The target is a glutaredoxin domain-containing protein.

Target sequence: MTNVATVYSTTTCPYCTMMKNYLTEQNIEFEEVLLTTEEEKKKLVEETGQMGVPQTKLNGKWILGFNPEAVQEALKG

Starting antibody Fv, numbered sequentially along each chain: VH: EVQLVQSGAEVKKPGSSVKVSCKASGGFDDDSLISWVRQAPGQGLEWMGGIFPLLGITNYAQKFQGRVTITADESTSTAYMELSSLRSEDTAVYYCARGDWFDFYIASWGQGTLVTVSS VL: NFMLTQPHSVSESPGKTVTISCTRSSGSIRYYFVYWYQQRPGSAPTTVIYRDDNRSSGVPDRFSGSIDSSSNSASLTISGLKTEDEADYYCQSEDFRSNEIVFGGGTKLTVL

Structure prediction before any mutation:
């Protein structure tokens, strides 16, 4: 369970679906945090400096958008 | 269904600034992205930057960083683009365009605003 | 940080099929959605294809989008070509690392 990702998403988000499917295919456990309020979205951007979703935290690294290469890099540590 | 209505054409001198407005007739929702895209005569489309109006978060194309300022007024459902230090190369039609937070495509376009920079 | 390259112009006869290419210079095209816009003379652009291969509302089914990972390119295909299809066509994509939207250079379609 050392490779548990957190996927920040919104209700309708095609890239978020692609990221979750990718994590599942790679046998990477994840939890999803649905951003439903303006305050939640602002807090995410304040923390990461990046706009949009998905934003995925894995092994202390932030991954913006659907980016399988960044996921594999984060798995290395 | 959502209409974007832009301010009228402008003629500017080199070295000045221009501020173009874009009113979203259906208002802004939490996921709205308002982008600004320009098109010089006979040329292609060029993305300048965008704003998430209800979040107040902006992003600018590297080429325009330092010259462009994009803002929004929630109470009037209006976004603004200001371009400073104008040059003749900035003569173009400036479009506002609406998309969503979670993917940066453009669902609808304003009618365009011609800005002419001449001495 | 990346470019989208389109042919400058294409032409074809009414009733025929034309394909407009859009090649991404860096990053795998399969990781980033491609969008297609039509711009008739004197008008603002309109969206015809979103997220690679979905037609916008009101767009005829003779318009289609596709992705070819091996050439790192997208294509807009218009079959049953009509004179009203004569327009400029732009592809668009993004790179989440830069938070930038990039348009292709545009393709002028002439229907002869």

Every structure and outcome here is a model's prediction, not an experimental result.

## Step 1

Q: Should the combination of F to P at heavy position 52, L to N at heavy 55 and F to Y at light 96 be avoided?

A: Yes, predicted binding drops sharply, and the starting design remains the incumbent. Originally, heavy F52 rests on target M51, heavy L55 on target E38 and K41, and light F96 on target Y15, L64 and G65. The variant cannot be placed reliably, so contacts cannot identify the culprit.

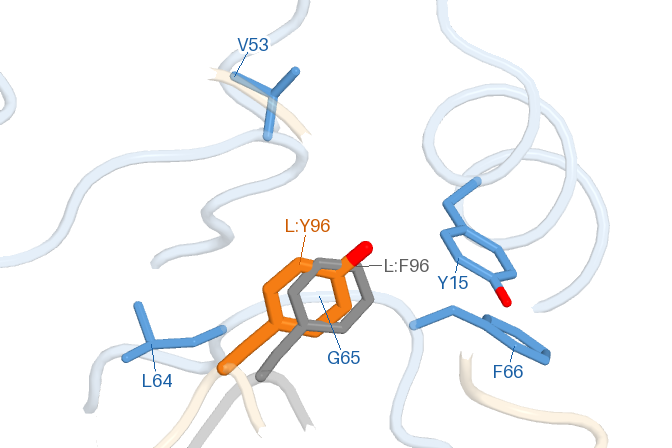
F to Y at light 96 near target Y15, L64 and G65, with the old side chain gray, the new orange and target residues blue. Here and below, any dashes link polar atoms that lie close in one sampled model; some don't hold up in repeat predictions, and the text doesn't count them.

## Step 2

Q: I would appreciate your view: does R to F at light position 97 make the binder stick better?

A: No, it is predicted to bind worse. Light R97 grazes target Q50 and L64, while F grazes target Q50 and N67. Such faint contacts do not explain the loss.

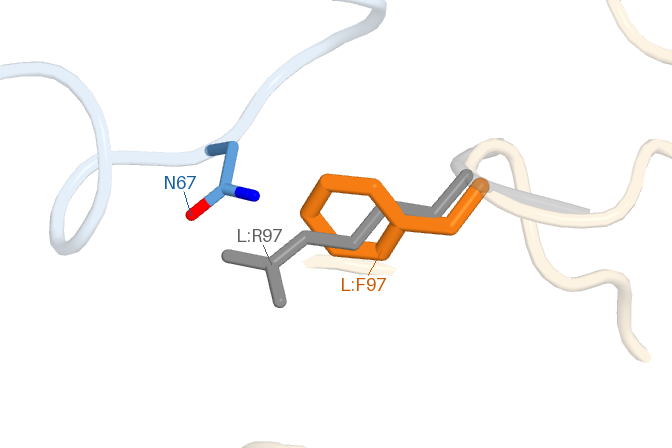
R to F at light 97 near target N67.

## Step 3

Q: Do F to I at heavy position 52, L to Q at heavy 55 and D to M at heavy 103 affect binding at all?

A: Yes, they weaken predicted binding. Heavy I52 still meets target M51, and heavy Q55 hydrogen-bonds to target E38. Heavy 103 shifts from target Y15 to P14, while its neighbours lose packing against target V53 and T12, perhaps outweighing the new bond.

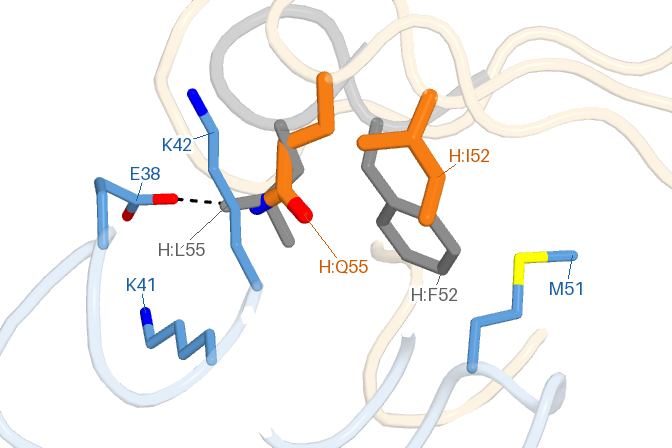
L to Q at heavy 55 and F to I at heavy 52 near target E38, K42 and M51.

## Step 4

Q: Should I avoid combining T to A at heavy position 58, W to M at heavy 101, F to G at heavy 102 and Y to N at light 31?

A: Not necessarily; the prediction is neutral, and the incumbent stays. Removing the heavy F102 ring sacrifices packing on target T12, C13 and P14. Heavy M101 trades target M51 for K41 and forms a backbone hydrogen bond with target V53, which may compensate.

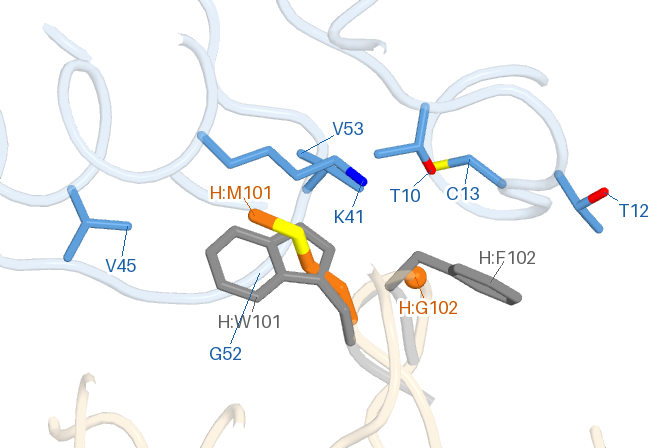
W to M at heavy 101 and F to G at heavy 102 near target C13, K41 and V53.

## Step 5

Q: Would you expect R to S at light position 51 to improve binding?

A: No, modelled binding gets worse. Light R51 lies against target P14, which a short serine may not reach, although the variant's placement is uncertain.

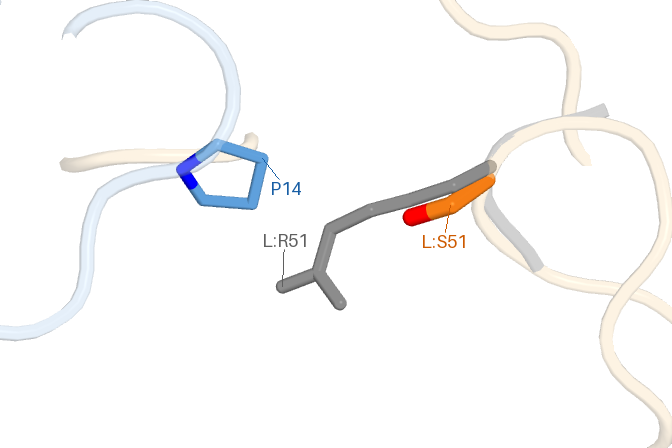
R to S at light 51 near target P14.

## Step 6

Q: Do L to V at heavy position 54, W to M at heavy 101 and R to S at light 97 do anything to binding?

A: Not really; they are predicted to be neutral and are not kept. Heavy V54 settles against target E38, and heavy M101 again bonds to the target V53 backbone. Heavy F102 loses its contact with target P14, possibly offsetting these gains.

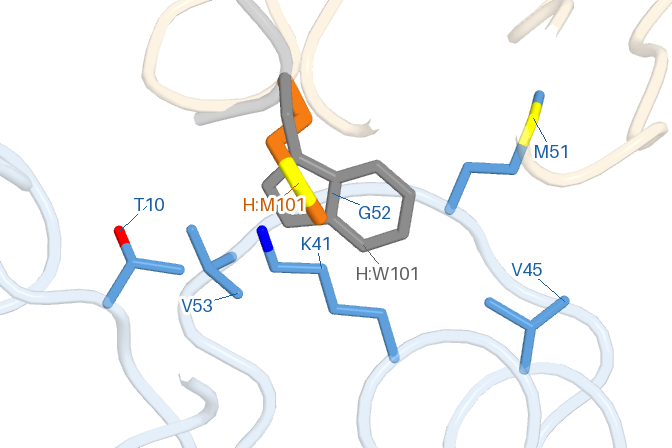
W to M at heavy 101 near target K41, G52 and V53.

## Step 7

Q: Should I steer clear of D to R at heavy position 30 with R to Y at light 30, Y to N at light 31 and R to P at light 97?

A: Not necessarily; computed binding is about level, so the incumbent stands. Light N31 keeps target F66 but loses P68. The other three positions only brush the target before and after, which may explain their tolerance.

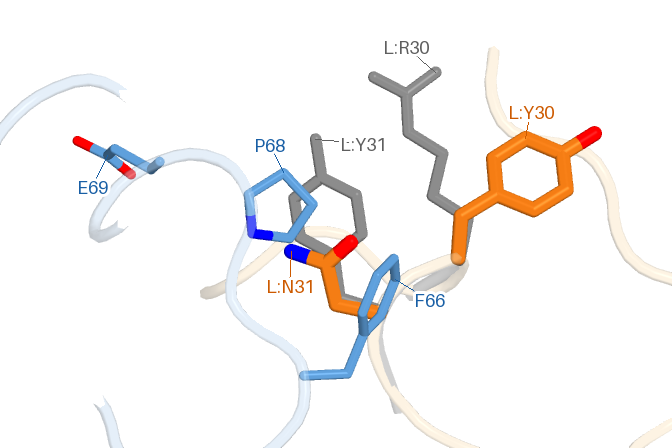
Y to N at light 31 and R to Y at light 30 near target F66 and P68.

## Step 8

Q: In your view, does R to V at light position 51 help the binder stick?

A: No, predicted binding falls, and no reliable arrangement emerges. Since polar S and hydrophobic V both lose, arginine's reach toward target P14, or its charge, may matter.

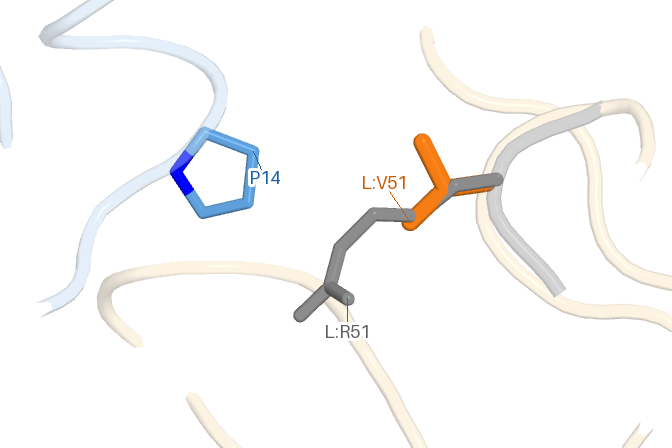
R to V at light 51, overlaid on the earlier design's pose near target P14.

## Step 9

Q: Do Y to H at light position 31, Y to W at light 32 and R to E at light 97 change binding at all?

A: Yes, they weaken it in the model. Light H31 retains target F66 and P68, light 32 still skims target Y15, and light E97 gains a backbone hydrogen bond to target Q50. These contacts leave the decline unexplained.

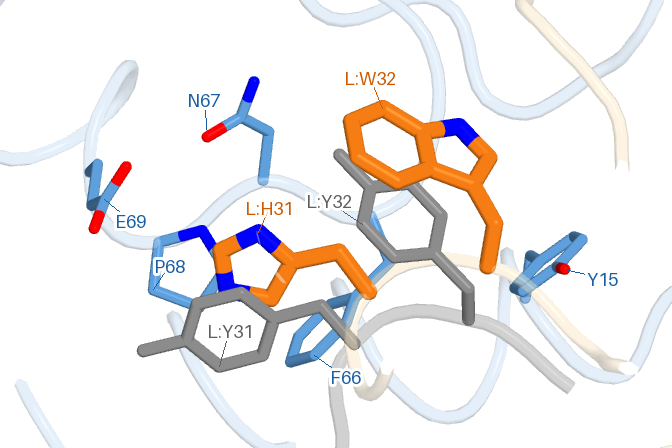
Y to H at light 31 and Y to W at light 32 near target Y15, F66 and P68.

## Step 10

Q: Should D to N at heavy position 31 be avoided?

A: Not necessarily; it is predicted to be neutral, though it is not kept. A salt bridge to target K41 becomes a hydrogen bond, suggesting that an uncharged polar partner suffices.

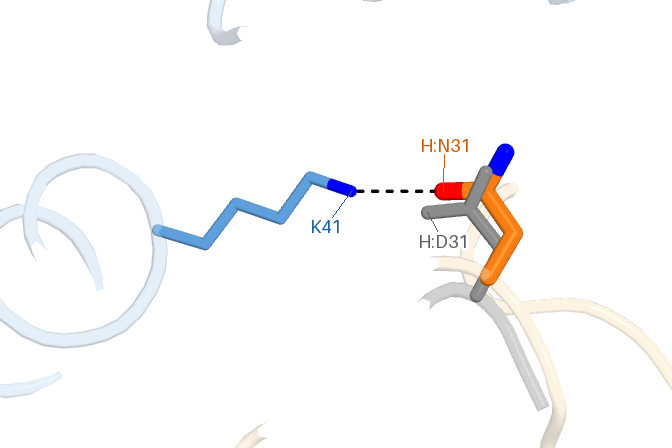
D to N at heavy 31 near target K41.

## Step 11

Q: I am comparing designs: do L to V at heavy position 54, I to K at heavy 57 and Y to N at light 31 improve binding?

A: Yes, predicted binding improves, and this becomes the incumbent. Heavy V54 packs against target E38, which L only grazed. Heavy K57 leaves target V45, keeps M51 and hydrogen-bonds to the target G49 backbone. Light N31 retains target F66 and P68. Lysine's long, amine-tipped chain suits both packing and bonding, but no variant isolates its contribution.

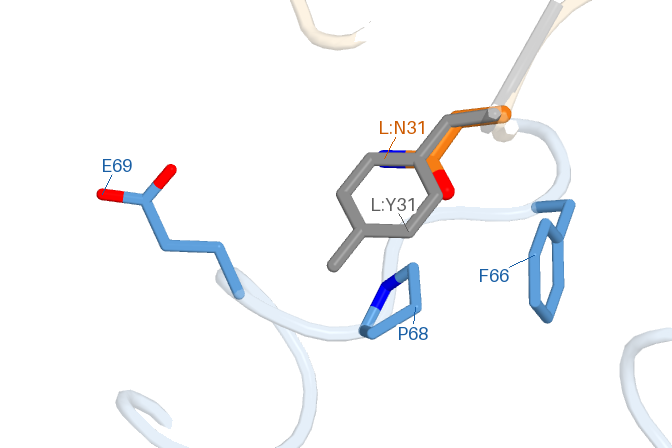
Y to N at light 31 near target F66 and P68.

## Step 12

Q: Does F to V at light position 33 do anything to binding?

A: Yes, it weakens computed binding. Valine preserves contact with target P14 and Y15, including the backbone hydrogen bond, but misses target M18. The ring probably spans this helical patch better. Heavy D30 and L55 also lose hold of target K41.

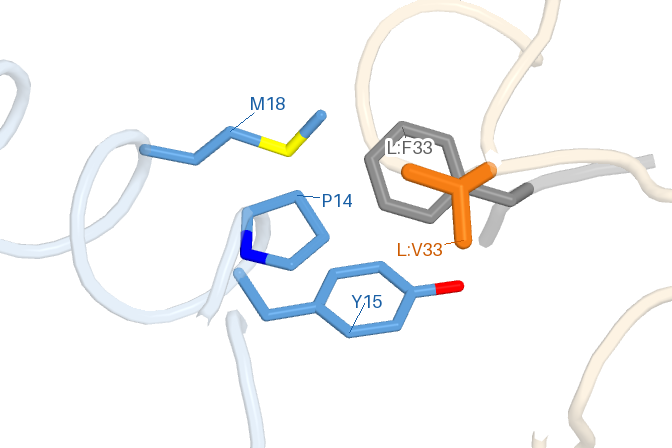
F to V at light 33 near target P14, Y15 and M18.

## Step 13

Q: Should L to A at heavy position 55 be avoided?

A: No, it boosts predicted binding and joins the incumbent. Leucine touches target K41, K42 and M51, whereas alanine sits against target K42 and V45. Heavy F52 now reaches target K41 and V45, and heavy L33 reaches target M51. The smaller side chain seems to let its neighbours close in.

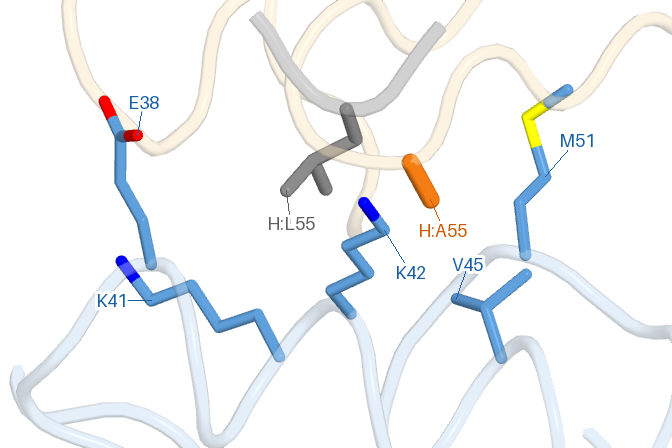
L to A at heavy 55 near target K41, K42, V45 and M51.

## Step 14

Q: Would you say V to F at heavy position 54, W to I at heavy 101 and F to G at heavy 102 make the binder stick better?

A: No, binding is expected to worsen. Heavy 54 stays on target E38. Heavy I101 gains a backbone bond to target V53 but lacks tryptophan's packing on target K41, M51, G52 and V53, and heavy G102 only skims the surface. Losing both rings may cost too much.

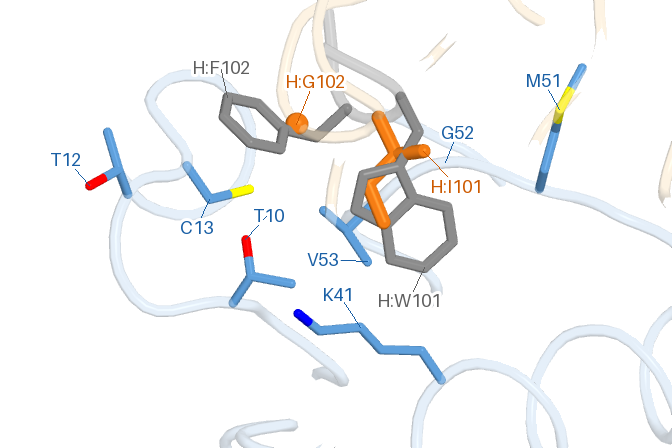
W to I at heavy 101 and F to G at heavy 102 near target C13, M51 and V53.

## Step 15

Q: Do D to S at heavy position 30, F to L at heavy 52, W to I at heavy 101 and F to G at heavy 102 affect binding?

A: Yes, they greatly weaken predicted binding. Heavy S30 gains a hydrogen bond to target K41, but heavy L52 keeps only target M51, and heavy I101 only target G52. Heavy A55 and K57 lose contacts too, suggesting that the aromatic rings support the surrounding interface.

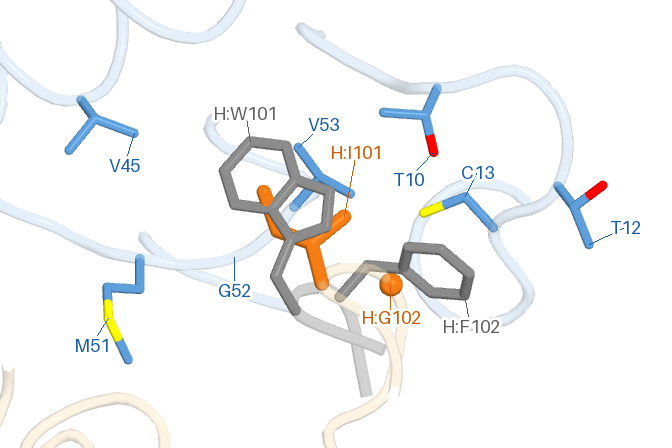
W to I at heavy 101 and F to G at heavy 102 near target V45, G52 and V53.

## Step 16

Q: Should I avoid combining L to I at heavy position 33, T to A at heavy 58, F to G at heavy 102 and E to V at light 94?

A: No, predicted binding rises, and all four mutations enter the incumbent. Heavy I33 keeps target M51, heavy A58 makes no lasting contact, and light V94 gives up a hydrogen bond to target Y15. Heavy G102 sheds packing, yet heavy W101 gains a backbone bond with target V53 and heavy F104 meets target Y15. Glycine may let the loop resettle, though no single mutation can be credited.

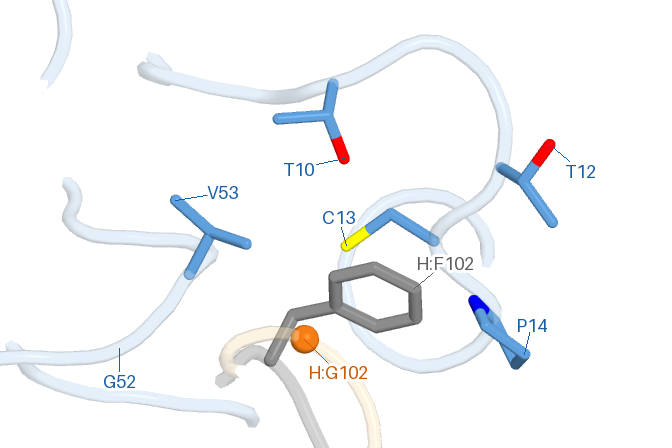
F to G at heavy 102 near target C13, P14 and V53.

## Step 17

Q: What is your view: does F to P at heavy position 104 improve binding?

A: No, modelled binding stays roughly where it is, and the incumbent holds. Proline keeps contact with target Y15 but loses G52, so an aromatic ring appears optional here.

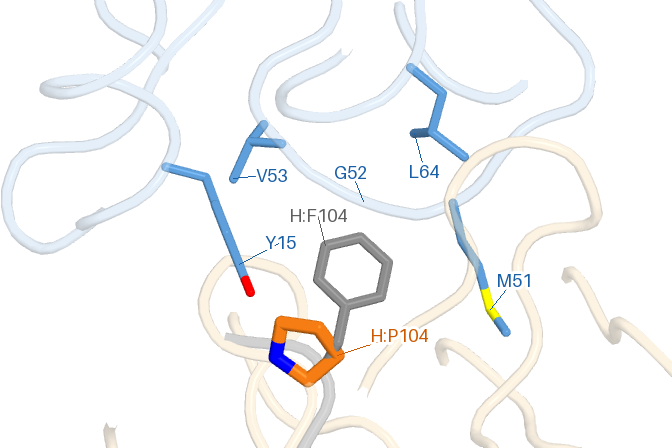
F to P at heavy 104 near target Y15 and G52.

## What the predictions favor

The best design comes from step 16, carries the changes of steps 11 and 13 as well, and is predicted to bind far better than the start.

Its sequence: VH: EVQLVQSGAEVKKPGSSVKVSCKASGGFDDDSIISWVRQAPGQGLEWMGGIFPVAGKANYAQKFQGRVTITADESTSTAYMELSSLRSEDTAVYYCARGDWGDFYIASWGQGTLVTVSS VL: NFMLTQPHSVSESPGKTVTISCTRSSGSIRNYFVYWYQQRPGSAPTTVIYRDDNRSSGVPDRFSGSIDSSSNSASLTISGLKTEDEADYYCQSVDFRSNEIVFGGGTKLTVL

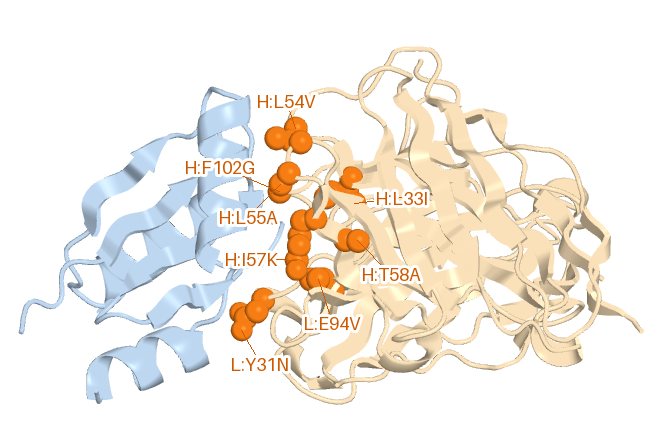
The final complex, with the target pale blue, the binder pale orange and side chains that differ from the start as orange spheres.

The predictions favor aromatic heavy F52 and W101 across target K41, V45 and M51 to V53, with a small residue such as A at heavy 55. They also favor light F33 spanning target P14, Y15 and M18, and a long light R51 beside target P14. Heavy 31 can offer either D or N to target K41. Light F96 covers target Y15 and L64 to F66, and light N99 hydrogen-bonds to target Q50, though neither is tested alone. Heavy V54, K57 and G102 are supported only in combinations.

The predictions disfavor shrinking light 33 or 51 and placing F at light 97. Every combination that replaces heavy F52, puts I at heavy 101 or puts an amide at heavy 55 also fares worse, and an extra hydrogen bond does not reliably repay lost packing.